Here is our target, a bacterial phosphoribosyl-AMP cyclohydrolase: MGYIEETNELNLDFKKIANMVGQEVIPVAVQNVDTKEVILVAYTNEQAMLESIRLRRLVLWSTSRNELWYKGKTSGNEFELIEILVNCEQNSLVYQVRPQRGNICHTSYNGVANNCFYRQIDMENMRLIHLNSENRE

And here is the 82-residue minibinder we start from: NNLDKDGRVLPEILARIIMRYQFSKAKAQGMSLEEAVASFRKAVKSLIELMKAEGEDVEEFERKSAEELEVFKAKVRELNAQ

Backbone model:
């Protein structure tokens, strides 16, 4: 285990992915702090992380649009930012969040804000199975 | 008290968070003073632009970040002198 895994010094490595894909970002798993459910995986950069801290809200980075993504701002299904966890190499994060409306619903087809993981891989047939929204509640 | 009535981080606390983060970054990357100051100012400017876009008052944050920049410069100079 090296220095970066043992240190208490904050040194996020936004460059690892940039060397492969041309944007200085790191992956973020967004988790409901109460249920431990993983809601989505996305990206952040320095600006998005600082804005998320400032607002105490879920602010991410859209690599496809090259812009900030204020999760749930338009729909009103926002999330409060509770904690930020860092992996051992400081190149990925977990944002632990709490839904502002107390609602964790999703639609099967468009991966809306509450839970983007609405399809499952059928590992035997290598096809997608759409999870019923009632199964998620 | 770290938050305002809307649940957002207070300007002086935010400026200090940015200063502390930028110092950790400058130390880890071995930045020159010039590079560190540019990095600090870029972070502050990017947040000010977002605040202005939402019609937020930036005056207090601008003032507090300017104060923290001077503290930051002193810390980077001390680090680089070692």
């Amino acid at each position: 285990m090296g220095y970066i895994e043992e240190t208490n010094e904050l040194n996020l490595d936004f460059k690892k992915i940039a060397n492969m894909v041309g944007q200085e970002v790191i992956p973020v798993a967004v988790q409901n702090v109460d249920t431990k459910e993983v809601i989505l995986v996305a990206y952040t950069n320095e600006q998005a992380m600082l804005e998320s801290i400032r607002l105490r809200r879920l602010v991410l980075w859209s690599t496809s649009r090259n812009e900030l993504w204020y999760k749930g701002k338009t729909s009103g299904n926002e999330f409060e930012l509770i904690e930020i966890l860092v992996n051992c190499e400081q190149n990925s994060l977990v944002y632990q969040v709490r839904p502002q409306r107390g609602n964790i619903c999703h639609t099967s087809y468009n991966g809306v804000a509450n839970n983007c993981f609405y399809r499952q891989i059928d590992m035997e047939n290598m096809r997608l199975i759409h999870l019923n929204s009632e199964n998620r509640e | 008290n770290n938050l305002d009535k809307d649940g957002r981080v207070l300007p002086e606390i935010l400026a200090r968070i940015i200063m502390r983060y930028q110092f950790s970054k400058a130390k880890a990357q071995g930045m020159s003073l010039e590079e560190a100051v540019a990095s600090f100012r870029k972070a502050v400017k990017s947040l000010i632009e977002l605040m202005k876009a939402e019609g937020e008052d930036v005056e207090e944050f601008e003032r507090k970040s300017a104060e923290e920049l001077e503290v930051f410069k002193a810390k980077v100079r001390e680090l680089n002198a070692q």

The site is a helical stretch of the target, where Glu46, Gln47, Glu51 and Arg54 mingle with the hydrophobic Met49, Leu50, Ile53 and Leu55. Nearby are Arg56 and Lys73 in loops, and Leu68 and Tyr70 in strand structure. The binder faces this site with two helices and adjoining loops. Every structure and outcome here is computed from models, and none is measured. Edits are always to the binder, and each variant is built on, and compared with, the best design so far.

We begin with Leu3Ala+Leu14Gln. Loop residue Leu3 grazes target Arg56, while Leu14, in the first helix, rests against target Arg54. The prediction is a worse binder. No reliable pose emerges, so we can only suspect that removing hydrophobic surface is the problem.

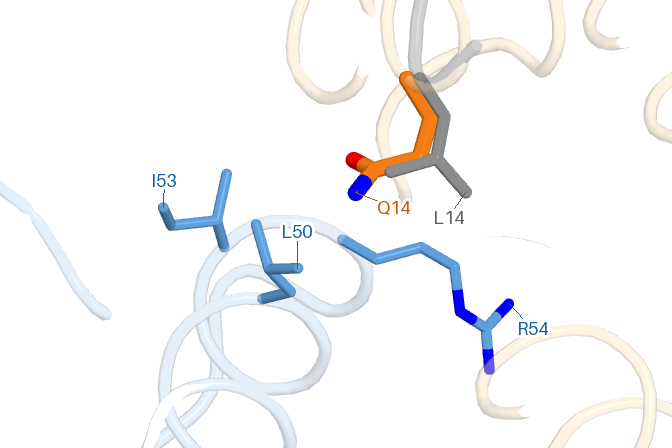
Leu14Gln near target Leu50, Ile53 and Arg54, with the old side chain gray, the new one orange and target residues blue. Here and below, any dashes link polar atoms that lie close in one sampled model; a bond that most other predictions lack is treated as absent in the text.

Next is Glu54His, in the second helix, where the glutamate forms a salt bridge with target Lys73. The binder bearing it is predicted to outperform the starting design, and we keep it. Histidine lies against target Tyr70, suggesting that ring packing is worth more here than an exposed charge pair.

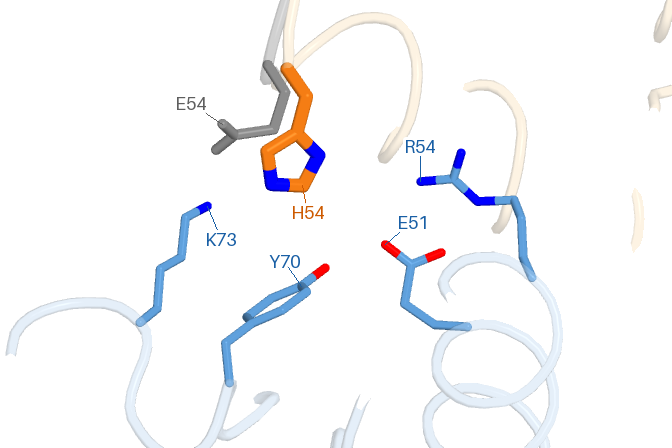
Glu54His with target Glu51, Arg54, Tyr70 and Lys73.

Now take Leu14Phe+Gln22His, both in the first helix. Leu14 touches target Arg54, and Gln22 hydrogen-bonds to target Glu46. Predicted affinity is higher, so both edits carry forward. Phe14 spans target Leu50 and Arg54, whereas His22 only brushes Glu46. The broader hydrophobic contact is a plausible cause, though this pair cannot settle that.

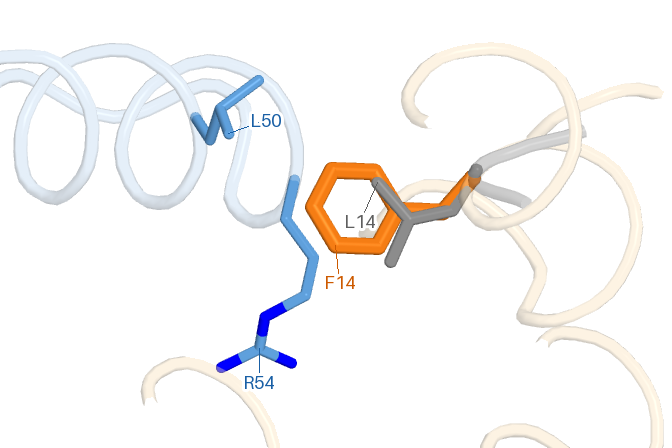
Leu14Phe with target Leu50 and Arg54.

What we model next is Phe14Tyr, adding a hydroxyl to that ring on target Leu50 and Arg54. It appears to impair binding. Tyrosine keeps both contacts and hydrogen-bonds to the backbone of target Leu50, but binder residues 9 and 47 lose some packing. Accommodating the hydroxyl may cost more than its bond returns.

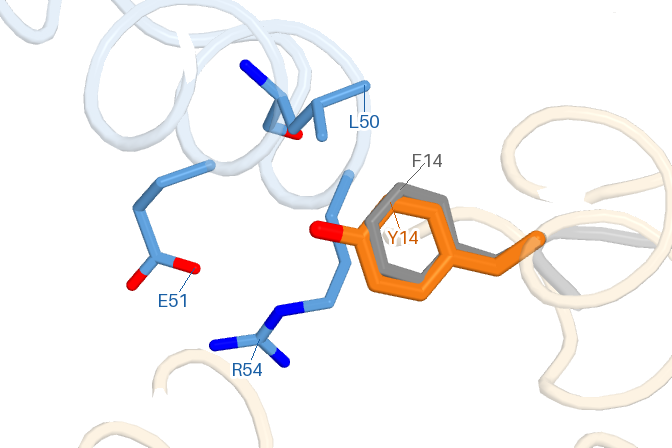
Phe14Tyr with target Leu50, Glu51 and Arg54.

Gly7Leu+Val9Ala alters the early loop. Gly7 skims target Leu55 and Arg56, while Val9 packs against target Arg54 and Arg56 and makes a backbone hydrogen bond with Arg54. This is probably a far worse binder. The pose shifts, Leu7 reaches target Arg56 and Glu80, and Ala9 keeps only the backbone bond. Losing either glycine's flexibility or valine's bulk could be responsible.

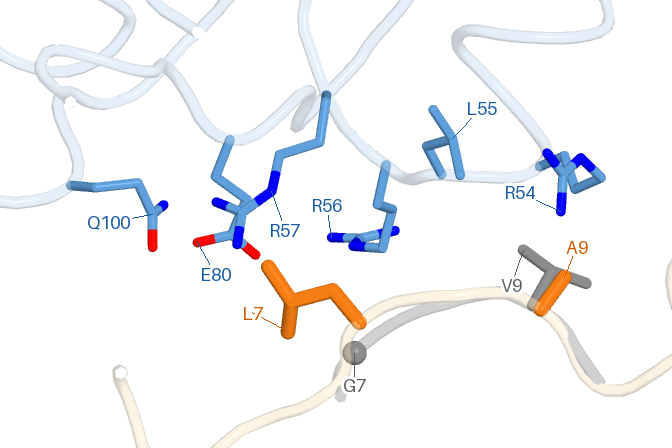
Gly7Leu+Val9Ala near target Arg54, Leu55, Arg56 and Glu80, with the old binder laid onto the new pose.

In Tyr21His+Glu56Arg, the tyrosine sits on target Glu46 and Met49, hydrogen-bonding to the former, and loop residue Glu56 pairs with target Arg54. The variant is predicted to fall far short of the best design so far. The model finds no trustworthy pose. A smaller ring and a positive charge facing arginine are both suspects.

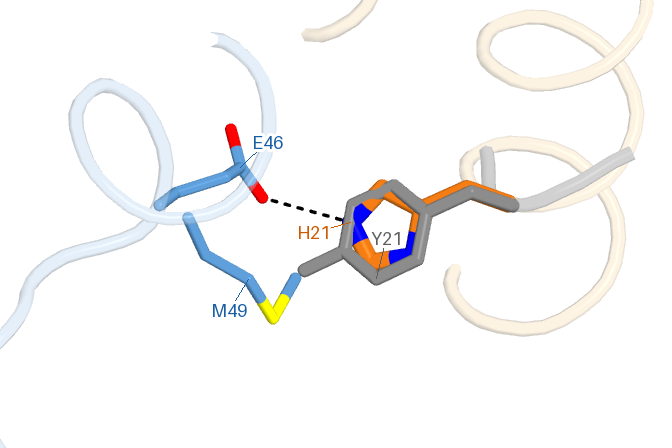
Tyr21His with target Glu46 and Met49.

Consider Arg8Phe+Leu50Arg. Arg8 leans on target Leu55, and the binder's Leu50, in the second helix, nestles among target Gln47, Glu51 and Leu68. Modeled affinity is much lower. Phe8 keeps its contact and Arg50 even gains a salt bridge with target Glu51, but packing by binder Leu47 and Met51 is disrupted. The long, charged side chain may unsettle its neighbors.

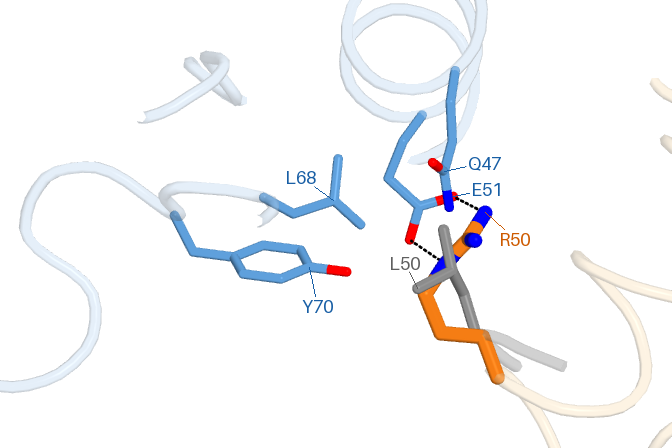
Leu50Arg with target Gln47, Glu51, Leu68 and Tyr70.

We turn to Val9Leu+Ser46Thr. Val9 lies against target Arg54 and Arg56, and Ser46, in the second helix, hardly reaches target Gln47. In the model, these edits weaken binding. Thr46 now packs against Gln47, and Leu9 keeps the backbone bond but trades target Arg56 for Ile53. Valine's shape may suit the loop better, though threonine could share the blame.

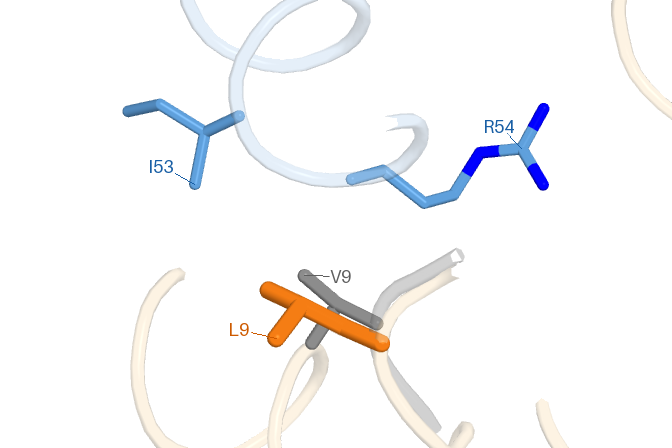
Val9Leu with target Ile53 and Arg54, with the old binder laid onto the new pose.

Lys25His+Leu at position 54, or Lys25His+His54Leu, replaces a first-helix salt bridge to target Glu46 and the ring resting on target Tyr70. It is probably a worse binder. His25 hydrogen-bonds to target Asn11 instead, and Leu54 makes only glancing contacts. Either lost interaction could account for the decline.

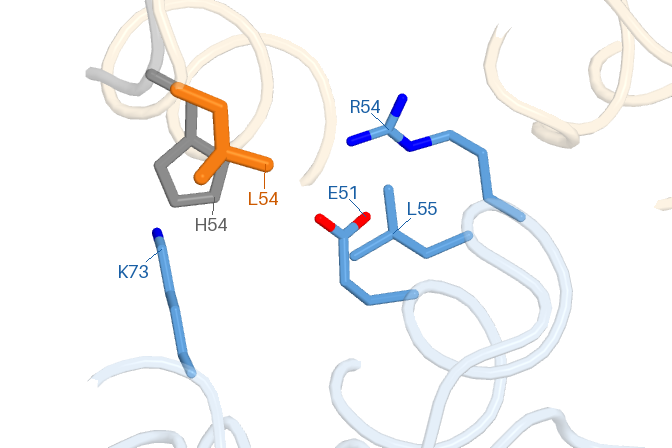
His54Leu near target Glu51, Arg54, Leu55 and Lys73, with the old binder laid onto the new pose.

Arg41Lys+Leu47Met changes the second helix. Arg41 has no steady partner on the target, while Leu47 packs against target Leu50 and Glu51. This binder is predicted to beat the best design so far, and takes its place. Lys41 stays clear and Met47 keeps the same partners. Elsewhere, binder Ile18 meets target Leu50, and His22 takes over from Tyr21 in hydrogen-bonding to target Glu46. Flexible methionine may help the helices settle, but its effect is not isolated.

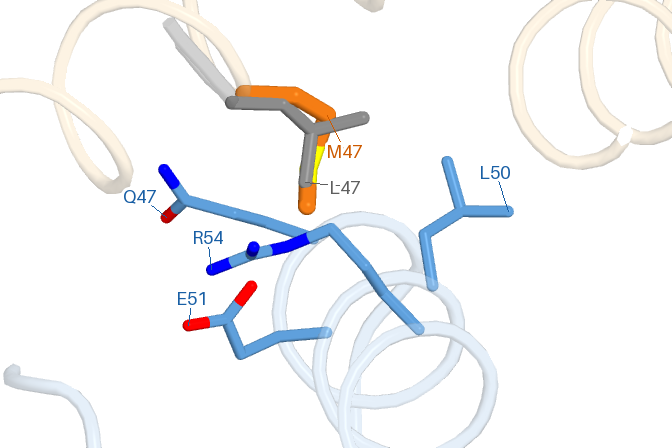
Leu47Met with target Gln47, Leu50, Glu51 and Arg54.

Asp57Ser+Arg77Lys edits a loop and the third helix, at positions with no lasting target contact. Predicted affinity is similar, so we keep neither. The new residues also stay off the interface, which likely explains it.

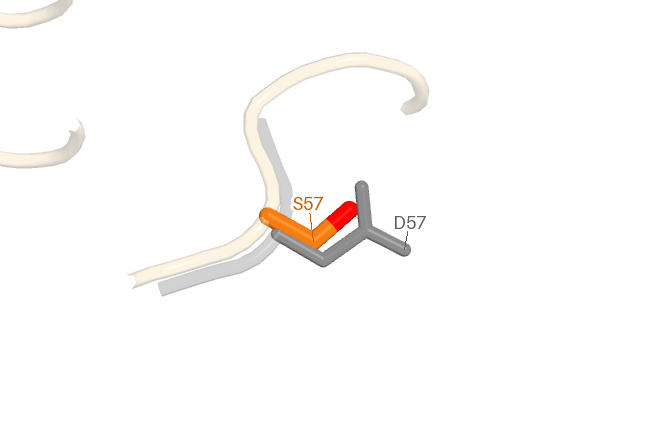
Asp57Ser, with no target residue close enough to draw.

Now we model Lys25Arg+Met51Trp. Lys25 pairs with target Glu46, and Met51, in the second helix, lies on target Arg54. Binding appears unaffected, and the edits are set aside. Trp51 retains that packing and hydrogen-bonds to target Glu51, but Arg25 loses the salt bridge and His54 loses a hydrogen bond to target Tyr70. Gains and losses may cancel.

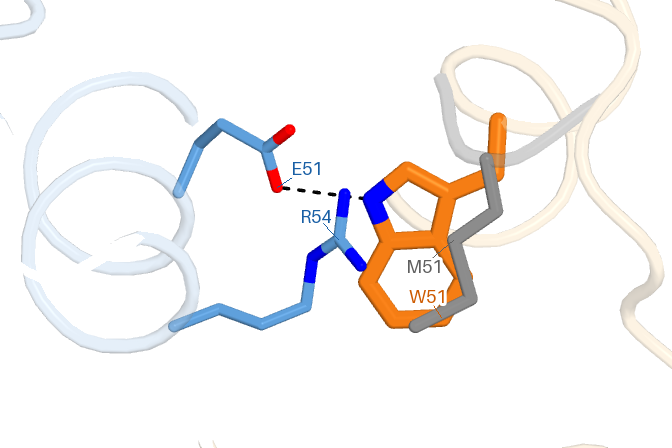
Met51Trp with target Glu51 and Arg54.

Phe14Leu restores the original residue where the ring covers target Leu50 and Arg54. This is probably a worse binder. Leucine reaches only Arg54. Because this edit stands alone, it supports a contribution from phenylalanine itself, likely through covering Leu50.

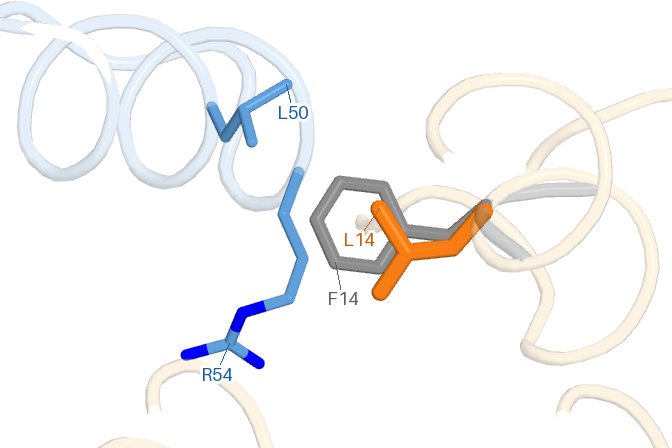
Phe14Leu with target Leu50 and Arg54.

Then comes Arg77Lys by itself, at a third-helix position with no steady target contact. Its binder is predicted to perform like the best design so far, which stays. Lysine preserves the charge and likewise finds no partner.

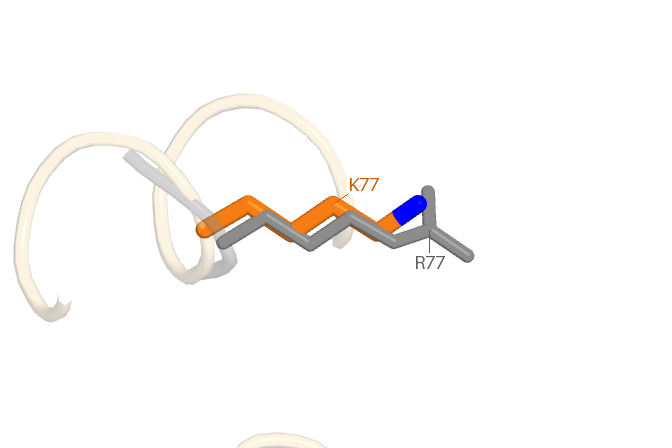
Arg77Lys, with no target residue within drawing range.

In Arg8His+Phe14Trp, Arg8 touches target Leu55 while sitting near the like charge of target Arg54, and Phe14 covers target Leu50 and Arg54. Computed affinity is far lower. His8 hydrogen-bonds to the backbone of target Leu55 and Trp14 extends to target Ile53, but binder Met47 loses target Leu50 and His22 loses its hydrogen bond. Tryptophan may be too bulky, or Arg8 more useful than it looks.

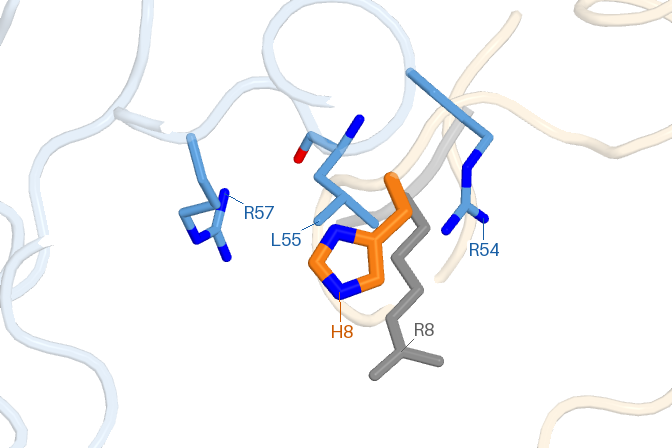
Arg8His with target Arg54, Leu55 and Arg57, with the old binder laid onto the new pose.

Here we model Arg8Gly+Leu50Glu, replacing the arginine on target Leu55 and the leucine among target Gln47, Glu51 and Leu68. It appears to impair binding severely. Gly8 hardly makes contact. Glu50 keeps target Leu68 and hydrogen-bonds to Tyr70, but leaves Gln47 and Glu51. Both charges tried at binder position 50 fare badly, hinting at a hydrophobic preference, although each comes with an Arg8 edit.

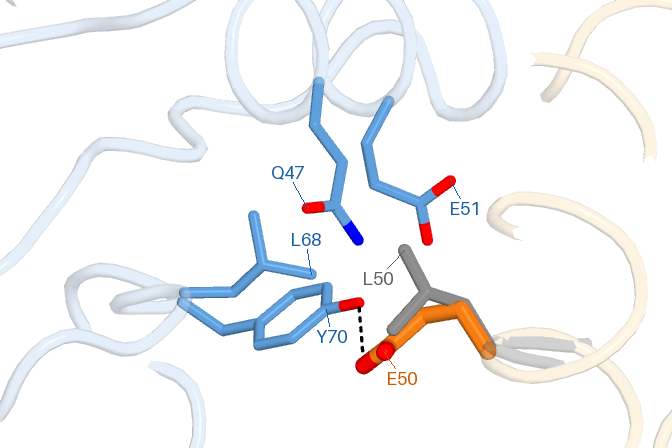
Leu50Glu with target Gln47, Glu51, Leu68 and Tyr70, with the old binder laid onto the new pose.

Take Leu3Lys+Phe14Tyr. Leu3 now packs against target Arg56, and Phe14 against target Leu50 and Arg54. This is probably a much worse binder. Tyr14 again bonds to the target backbone, while binder Ile18 loses target Leu50. Lys3 brings a positive charge close to target Arg56, plausibly adding repulsion to the penalty seen with tyrosine alone.

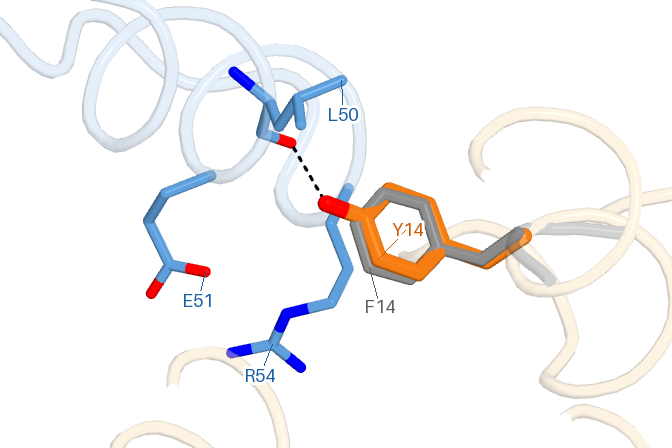
Phe14Tyr with target Leu50, Glu51 and Arg54.

Val9Ala+His22Gln changes the valine on target Arg54 and Arg56 and the histidine bonded to target Glu46. The binder is predicted to underperform by a wide margin. Ala9 holds on to Arg54 but loses Arg56, and Gln22 only grazes Glu46. Both variants with Ala9 fare very poorly, suggesting that the backbone bond needs side-chain support, though neither isolates the edit.

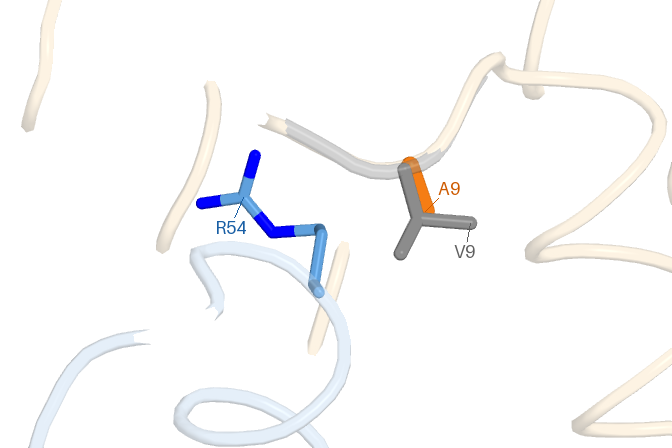
Val9Ala with target Arg54, with the old binder laid onto the new pose.

The best design overall carries Leu14Phe+Gln22His+Arg41Lys+Leu47Met+Glu54His. It has a confidently modeled interface and is predicted to bind far better than the start. Its sequence is: NNLDKDGRVLPEIFARIIMRYHFSKAKAQGMSLEEAVASFKKAVKSMIELMKAHGEDVEEFERKSAEELEVFKAKVRELNAQ

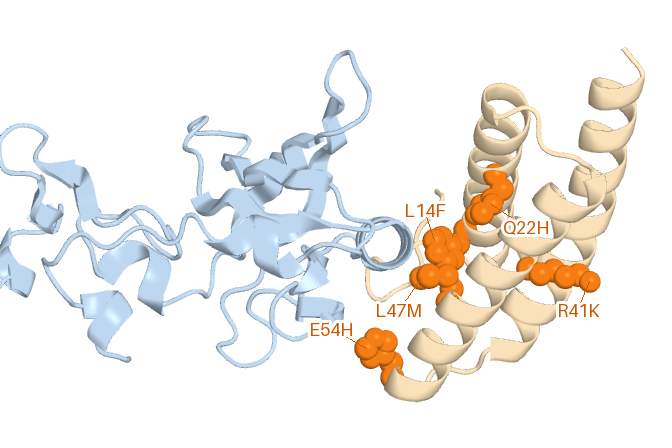
The final complex, with the target pale blue, the binder pale orange and side chains that differ from the start as orange spheres.

So what does this target want? The predictions favor hydrophobic cover over its Leu50 and Arg54, from binder Phe14, supported by Ile18, Met47 and Met51. They favor valine at binder position 9, with its backbone bond to target Arg54, leucine at 50 against target Leu68, and histidine at 54 on target Tyr70. Around these, the favored design places Tyr21, His22 and Lys25 at target Glu46, Glu56 opposite target Arg54, and Leu3 and Arg8 against target Arg56 and Leu55.

The predictions argue against leucine or tyrosine at binder position 14. With less certainty, since the edits come in pairs, they discourage tryptophan there, resizing Val9, replacing Arg8, putting a charge at 50, or placing positive residues at 3 or 56, next to the target's arginines. Above all, they favor preserving the surrounding packing over gaining one more hydrogen bond or salt bridge.